The starting design is a 64-residue minibinder with three helices, modelled against a nucleoside-diphosphate-sugar epimerase from Lactobacillaceae.

Target sequence: MKIFVIGGTGRVGSQIVSNLKQVGHTVAGSFNRSTADSDVLVHLDLHDSVAINREKLRGYDVVYFAAGSAGGDLVQVDLYGSMKIMQAAKEAGVSRFIQISSAAIGSIFHDDWYRGPHGDYLDYNIIKYVSDEWLIHNSGLPYTILRPGVLMDESGSGKVTFDVHHRTYNAISNVALVAAKLLDYPRTINRVIAMGDGHLSVDDALAELPPVKSVHQAGN

Starting design: MSRKSFDKIMKRFSKKAKKIIKRRLRRILRKNGVDPFDDDDDDDDDDDDDELYQLFQALFRLLK

Structure prediction before any mutation:
């Protein structure tokens, strides 16, 4: 498939690009602030219009959104930027939109989740929640939302869990591995998946997810 | 977002969580030059989701 990774030079995004290339996909990654020296890197500014960014997404099958402002521009980058990219992807004819979000969104619902050794993430989690809800209800895109926990720079085990009930932690490599493997599991379409590091291989964890529509009868 | 969908989502929040979210949304809006609720009645225990909905709608207007 042809795949575009928004934030393709970031910690998670760069590993998504690498993992997808390794299994034979055609992959472009975006950058914003530096000139890239690679044929597979495309300049994309999340402040640009829908029309400008739509043309950069034309001809791609799948878009990953793995960009963020690191708290510096939550409204214009993390929220508005993500929503404009959703619209650009829709208008470009993209068939699947995969968003890297946050498991700490649970902190909106549970007071004990948002406090931690790494500070207060509540503003970020509110913004990601609104972006996620927009993708689900307003974008018109087939989506998957991956909600990892606190990102750790340590090498990942390759083992995860999707049974998340508390604040969780993830090696970046585990997140990027799950994100890439989502394409192999149609049951992940139109699903929100919280994750942590755990004891299942990624394939075993994804295989344990119940079928969305074939298991749950809608409307009766 | 429709008001009906908003109300369903907000019922999951405790009263304390709603108060925190209102304060944080006001902060986000002020950082972006907008505060439709310049009255800082954070101690007001009004359970009215109308204020929270209006704060989210103000956020969405910034995006247009």

The binder's first helix sets Ile9 against the target's Tyr129 and Glu133. Its second forms salt bridges from Arg24 to the target's Asp120 and Asp123. Its third lays Phe56, Leu59, Phe60 and Leu63 across a largely hydrophobic target surface that includes Leu79, Tyr80, Val130 and Trp134. All structures and binding outcomes here are computed, not measured.

## Design 1

Q: Does N32R/L63I make this binder stickier to the target?

A: No, it is predicted to be less sticky. Binder Asn32 originally touches the target's Val75, while Leu63 rests on its Leu79, Tyr80 and Met83. The variant cannot be placed reliably, so neither the added charge nor isoleucine's different branching can be singled out. The starting design remains the working design.

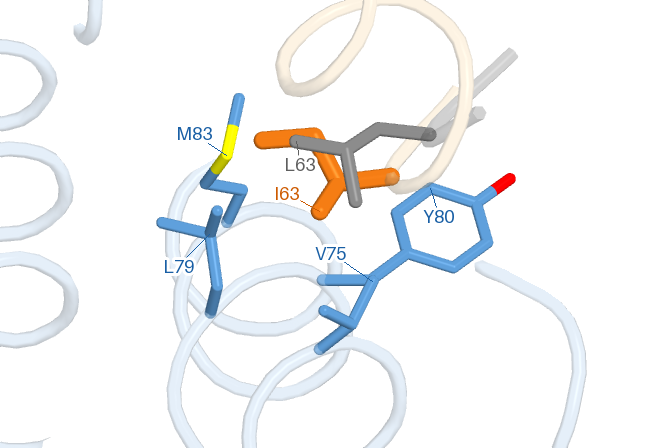
L63I, overlaid on the earlier pose near Leu79, Tyr80 and Met83, with the old side chain gray, the new one orange and target residues blue. In every panel, a dashed line is a polar contact in that particular model; the discussion ignores those that don't recur across predictions.

## Design 2

Q: Does I21E/R24M improve binding?

A: No, the prediction is a regression, with no dependable pose. The pair puts a charge where binder Ile21 meets the target's hydrophobic Ile108 and removes Arg24's salt bridges. Either could matter, and both are dropped.

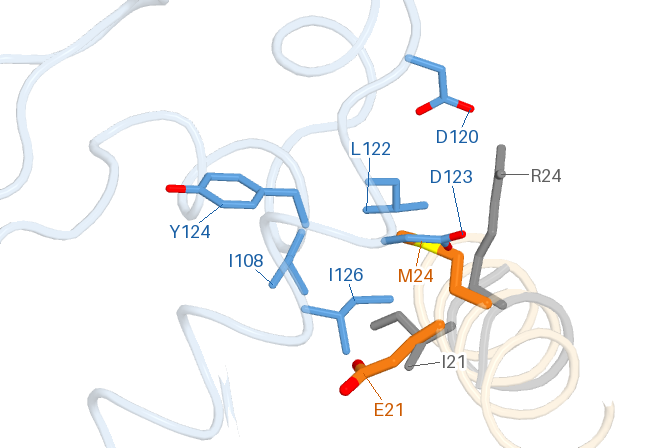
I21E/R24M, overlaid on the earlier pose near target Ile108, Asp120 and Asp123.

## Design 3

Q: If I9M/I21V were the only difference from the working design, would binding remain the same?

A: No, predicted binding increases, and both substitutions are kept. The pose shifts: binder Met9 retains the target's Tyr129 and trades Glu133 for Phe109, while Val21 touches Ile126 as well as Ile108. Flexible methionine and smaller valine may let these hydrophobic surfaces settle together.

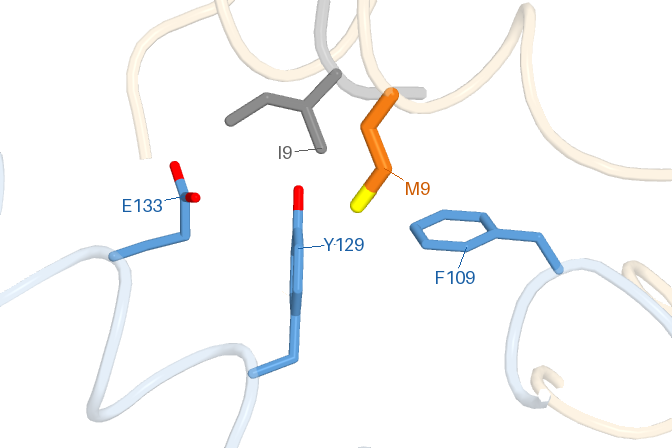
I9M beside target Phe109, Tyr129 and Glu133.

## Design 4

Q: Does N32M/E51V make the binder stickier?

A: Yes, stickier in the model, and both carry forward. Binder Met32 offers the target's Val75 a less polar partner than asparagine, while position 51 has no lasting contact before or after. Binder Leu62 also gains the target's Leu79 and Tyr80, although Leu63 leaves Leu79, so the benefit may be partly indirect.

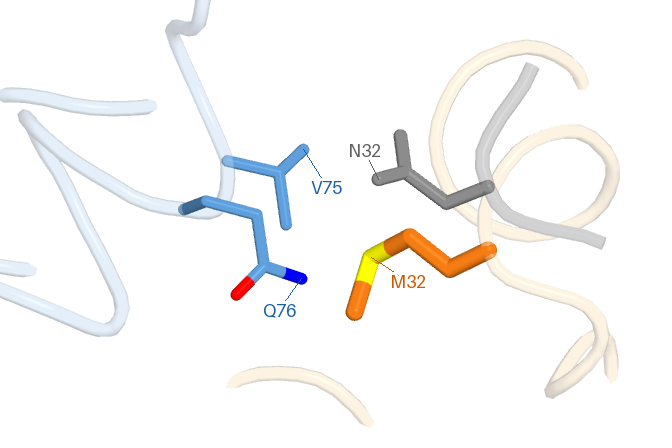
N32M beside target Val75 and Gln76.

## Design 5

Q: Is M32E/F60D an improvement in binding?

A: Yes, a predicted improvement, and this becomes the working design. The binder shifts, and position 32 moves from the target's Val75 to Tyr80. Binder Asp60 gives up phenylalanine's contacts with the target's Val130 and Glu133, but keeps Trp134 and hydrogen-bonds to Asn138. Binder Met1 and Ser5 also join this edge of the site, as contacts with the target's Phe109 and Asp111 are lost. Polar partners may make acidic side chains acceptable here.

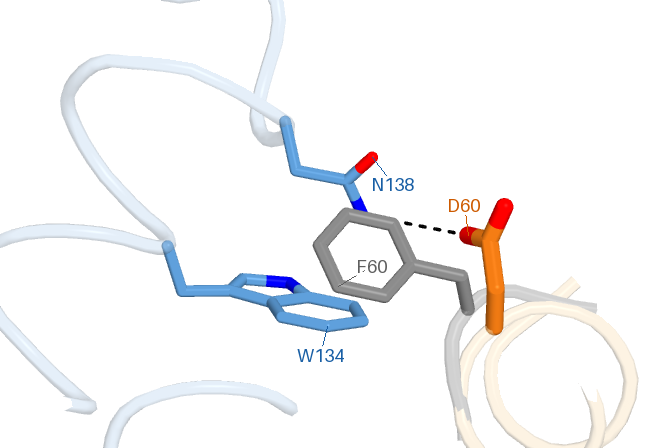
F60D beside target Trp134 and Asn138, with the old binder overlaid on the new pose.

## Design 6

Q: With K16W/I20R/L25W/R27L, would binding stay the same?

A: No, predicted binding falls sharply, and the set is discarded. In the working design, binder Ile20 lies against the target's Leu122, Asp123 and Ile126, and Arg27 against Val75. Lys16 and Leu25 only graze the target. Charge at position 20 or the bulky tryptophans could disrupt the fit, but no trustworthy pose emerges to tell.

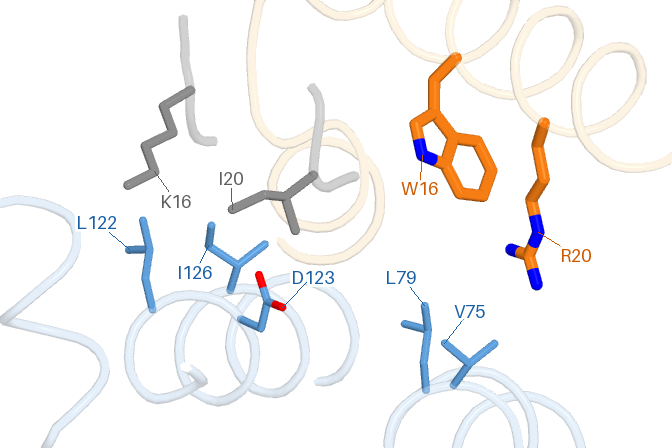
K16W and I20R, overlaid on the earlier pose near target Leu122, Asp123 and Ile126.

## Design 7

Q: Does M9K make the binder stickier?

A: No, it is predicted to be far less sticky, with no reliable placement. Binder Met9, which stays, now rests on the target's Tyr129 and Glu133. Lysine might seem a good match for glutamate, but this lone substitution suggests that uncharged packing matters more.

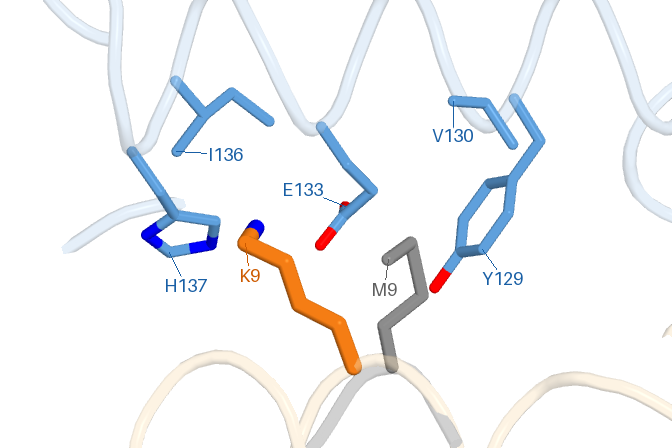
M9K, overlaid on the earlier pose near target Tyr129 and Glu133.

## Design 8

Q: Does K16V/L25I improve binding?

A: No, modelled binding is neither better nor worse, and neither is kept. Binder Val16 brushes the target's Leu122 as lysine does, and Ile25 loses a faint contact with Leu79. Such marginal contacts probably contribute little.

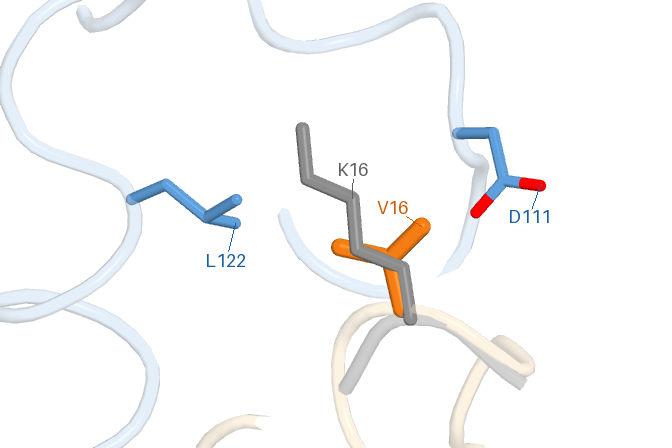
K16V near target Asp111 and Leu122.

## Design 9

Q: Would V21Y/R27F leave binding unchanged?

A: No, computed binding drops steeply, and both are rejected. Binder Tyr21 presses on the target's Val130, which valine only skims, and Phe27 retains arginine's contact with Val75. Meanwhile binder Met1 trades the target's Trp134 and Asn138 for His137, which Ser5 leaves. The rings may unsettle the binder's seating, though the local contacts do not explain so large a loss.

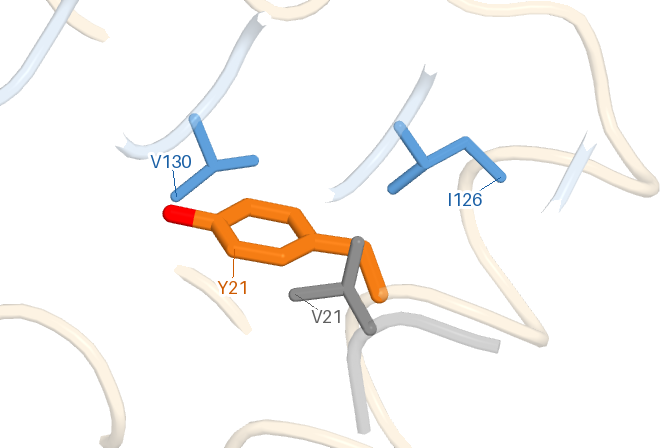
V21Y beside target Ile126 and Val130.

## Design 10

Q: Does L63G make the binder stickier?

A: No, the model makes it far less sticky and finds no convincing pose. Binder Leu63 nestles among the target's Tyr80, Met83, Lys84 and Trp134. Glycine removes that side chain and may loosen the helix, suggesting that leucine serves as an anchor. It stays.

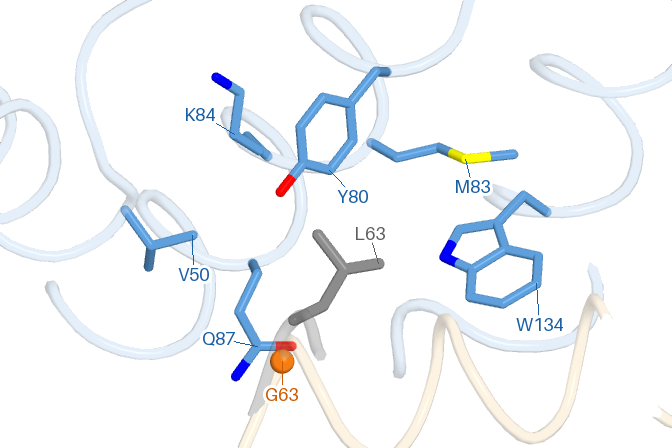
L63G, overlaid on the earlier pose near target Tyr80, Met83, Lys84 and Trp134.

## Design 11

Q: Does R24Y represent an improvement in binding?

A: Yes, a predicted improvement, which is kept. Binder Arg24 touches the target's Val75 and forms a salt bridge with Asp123. Tyrosine keeps both partners, now hydrogen-bonding to Asp123, and adds Ile127. This spot appears to value hydrophobic coverage over positive charge.

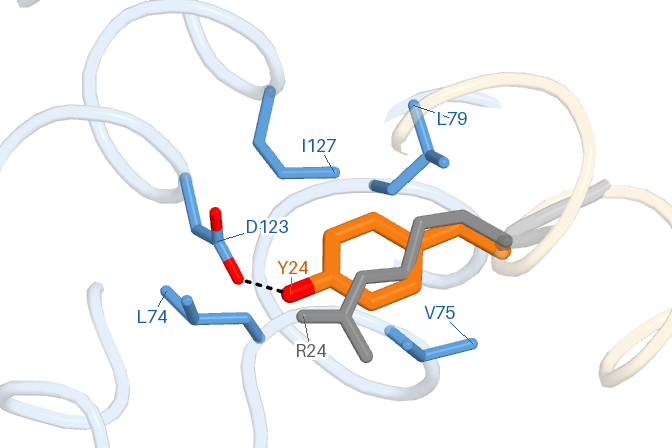
R24Y beside target Val75, Asp123 and Ile127.

## Design 12

Q: With R12P/F13L/K16R/Y24M, would binding remain the same?

A: No, predicted binding increases, and all four enter the working design. Binder Pro12 keeps the target's Phe109, Leu13 retains Tyr129 but loses Ile108 and Val130, and Arg16 exchanges contact with Leu122 for a salt bridge to Asp120. Binder Met24 loses the hydrogen bond to the target's Asp123 but adds Leu79.

No substitution earns the credit alone. Met24 also appears in Design 2, so that regression may reflect Glu21 or the earlier pose.

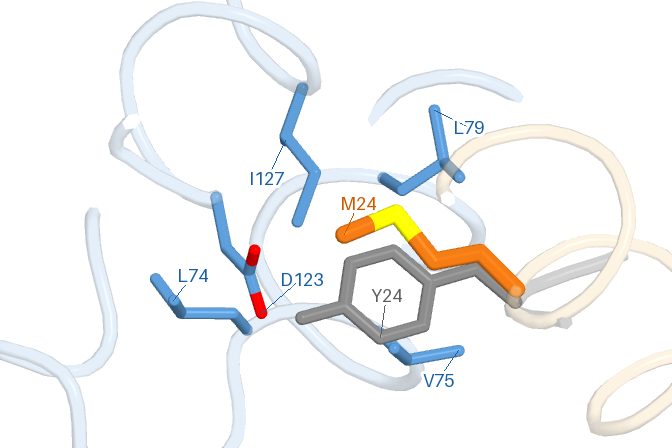
Y24M beside target Val75, Leu79, Asp123 and Ile127.

## Design 13

Q: Does S5A/A17V make the binder stickier?

A: No, it is predicted to be about equally sticky, and neither is adopted. Binder position 5 still touches the target's His137, and position 17 its Ile126. Slightly more hydrophobic side chains find no new partners.

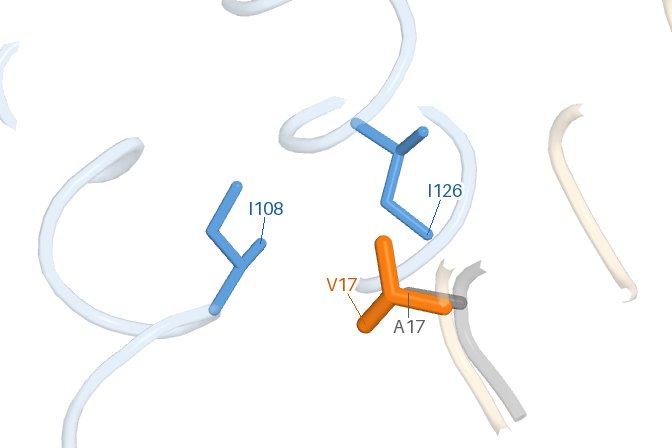
A17V near target Ile108 and Ile126.

## Design 14

Q: Does M1I/M9R/F56Y/L59F improve binding?

A: No, the model shows a large regression, and the set is dropped. Binder Arg9 forms a salt bridge with the target's Glu133 but stops packing against Tyr129, echoing the concern about charge in Design 7. Binder Ile1 trades the target's Trp134 and Asn138 for His137, and Asp60 loses its bond to Asn138. Binder Tyr56 keeps the same partners and Phe59 adds the target's Trp134. The gains apparently do not compensate, though the cause cannot be isolated.

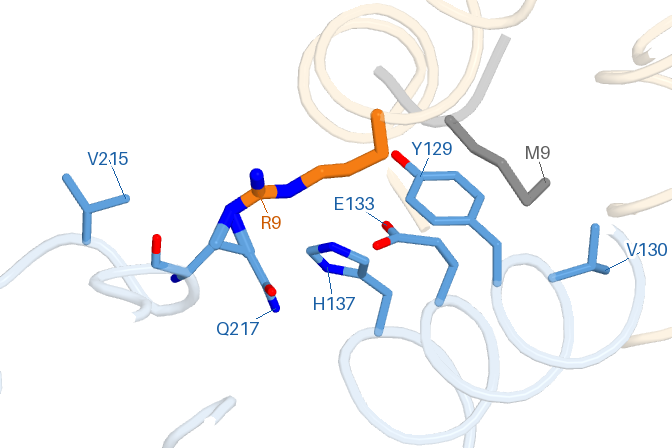
M9R beside target Tyr129, Glu133 and His137.

## Design 15

Q: Would P12K/S14N leave binding unchanged?

A: Yes, predicted binding stays about the same, and neither is kept. Binder Lys12 touches the target's Tyr129 as well as proline's partner Phe109, while position 14 makes no persistent contact either way. These loop positions seem tolerant.

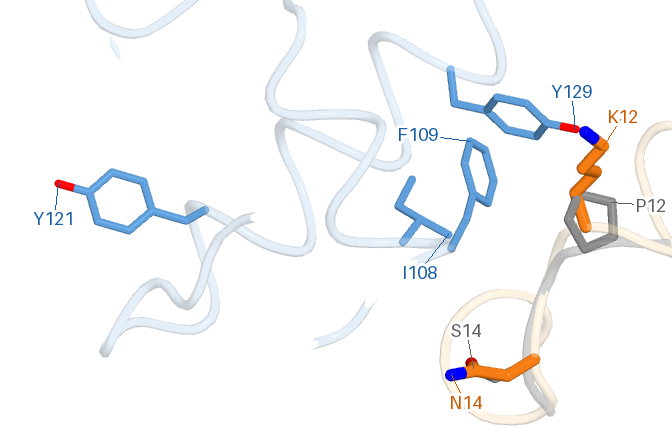
P12K/S14N near target Phe109 and Tyr129.

## What this target wants

The best overall is Design 12, which has a confidently modelled interface and is predicted to bind far better than the start. It carries I9M/R12P/F13L/K16R/I21V/R24M/N32E/E51V/F60D.

Final design: MSRKSFDKMMKPLSKRAKKIVKRMLRRILRKEGVDPFDDDDDDDDDDDDDVLYQLFQALDRLLK

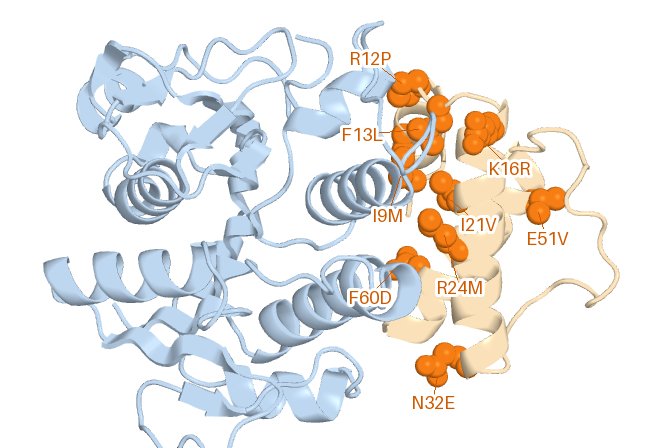
The final complex, with the target pale blue, the binder pale orange and side chains that differ from the start as orange spheres.

The predictions favor a hydrophobic center. Binder Leu63 meets the target's Tyr80, Met83 and Trp134, supported by Phe56, Leu59 and Leu62. Position 24 suits methionine or tyrosine against the target's Val75 and Ile127, with binder Ile20 and Ile28 packing nearby. Position 9 suits uncharged methionine against the target's Tyr129.

Around that center, the favored design gives polar side chains specific partners: binder Arg16 with target Asp120, Glu32 with Tyr80, and Asp60 with Asn138, which also bonds to binder Met1. None of these is tested alone.

The predictions most clearly disfavor lysine at binder position 9 and glycine at 63. More tentatively, since these come only in combinations, they argue against arginine at 9 or 20, glutamate at 21, and large rings at 16, 21, 25 or 27. An added contact or salt bridge is not enough in itself to raise predicted binding.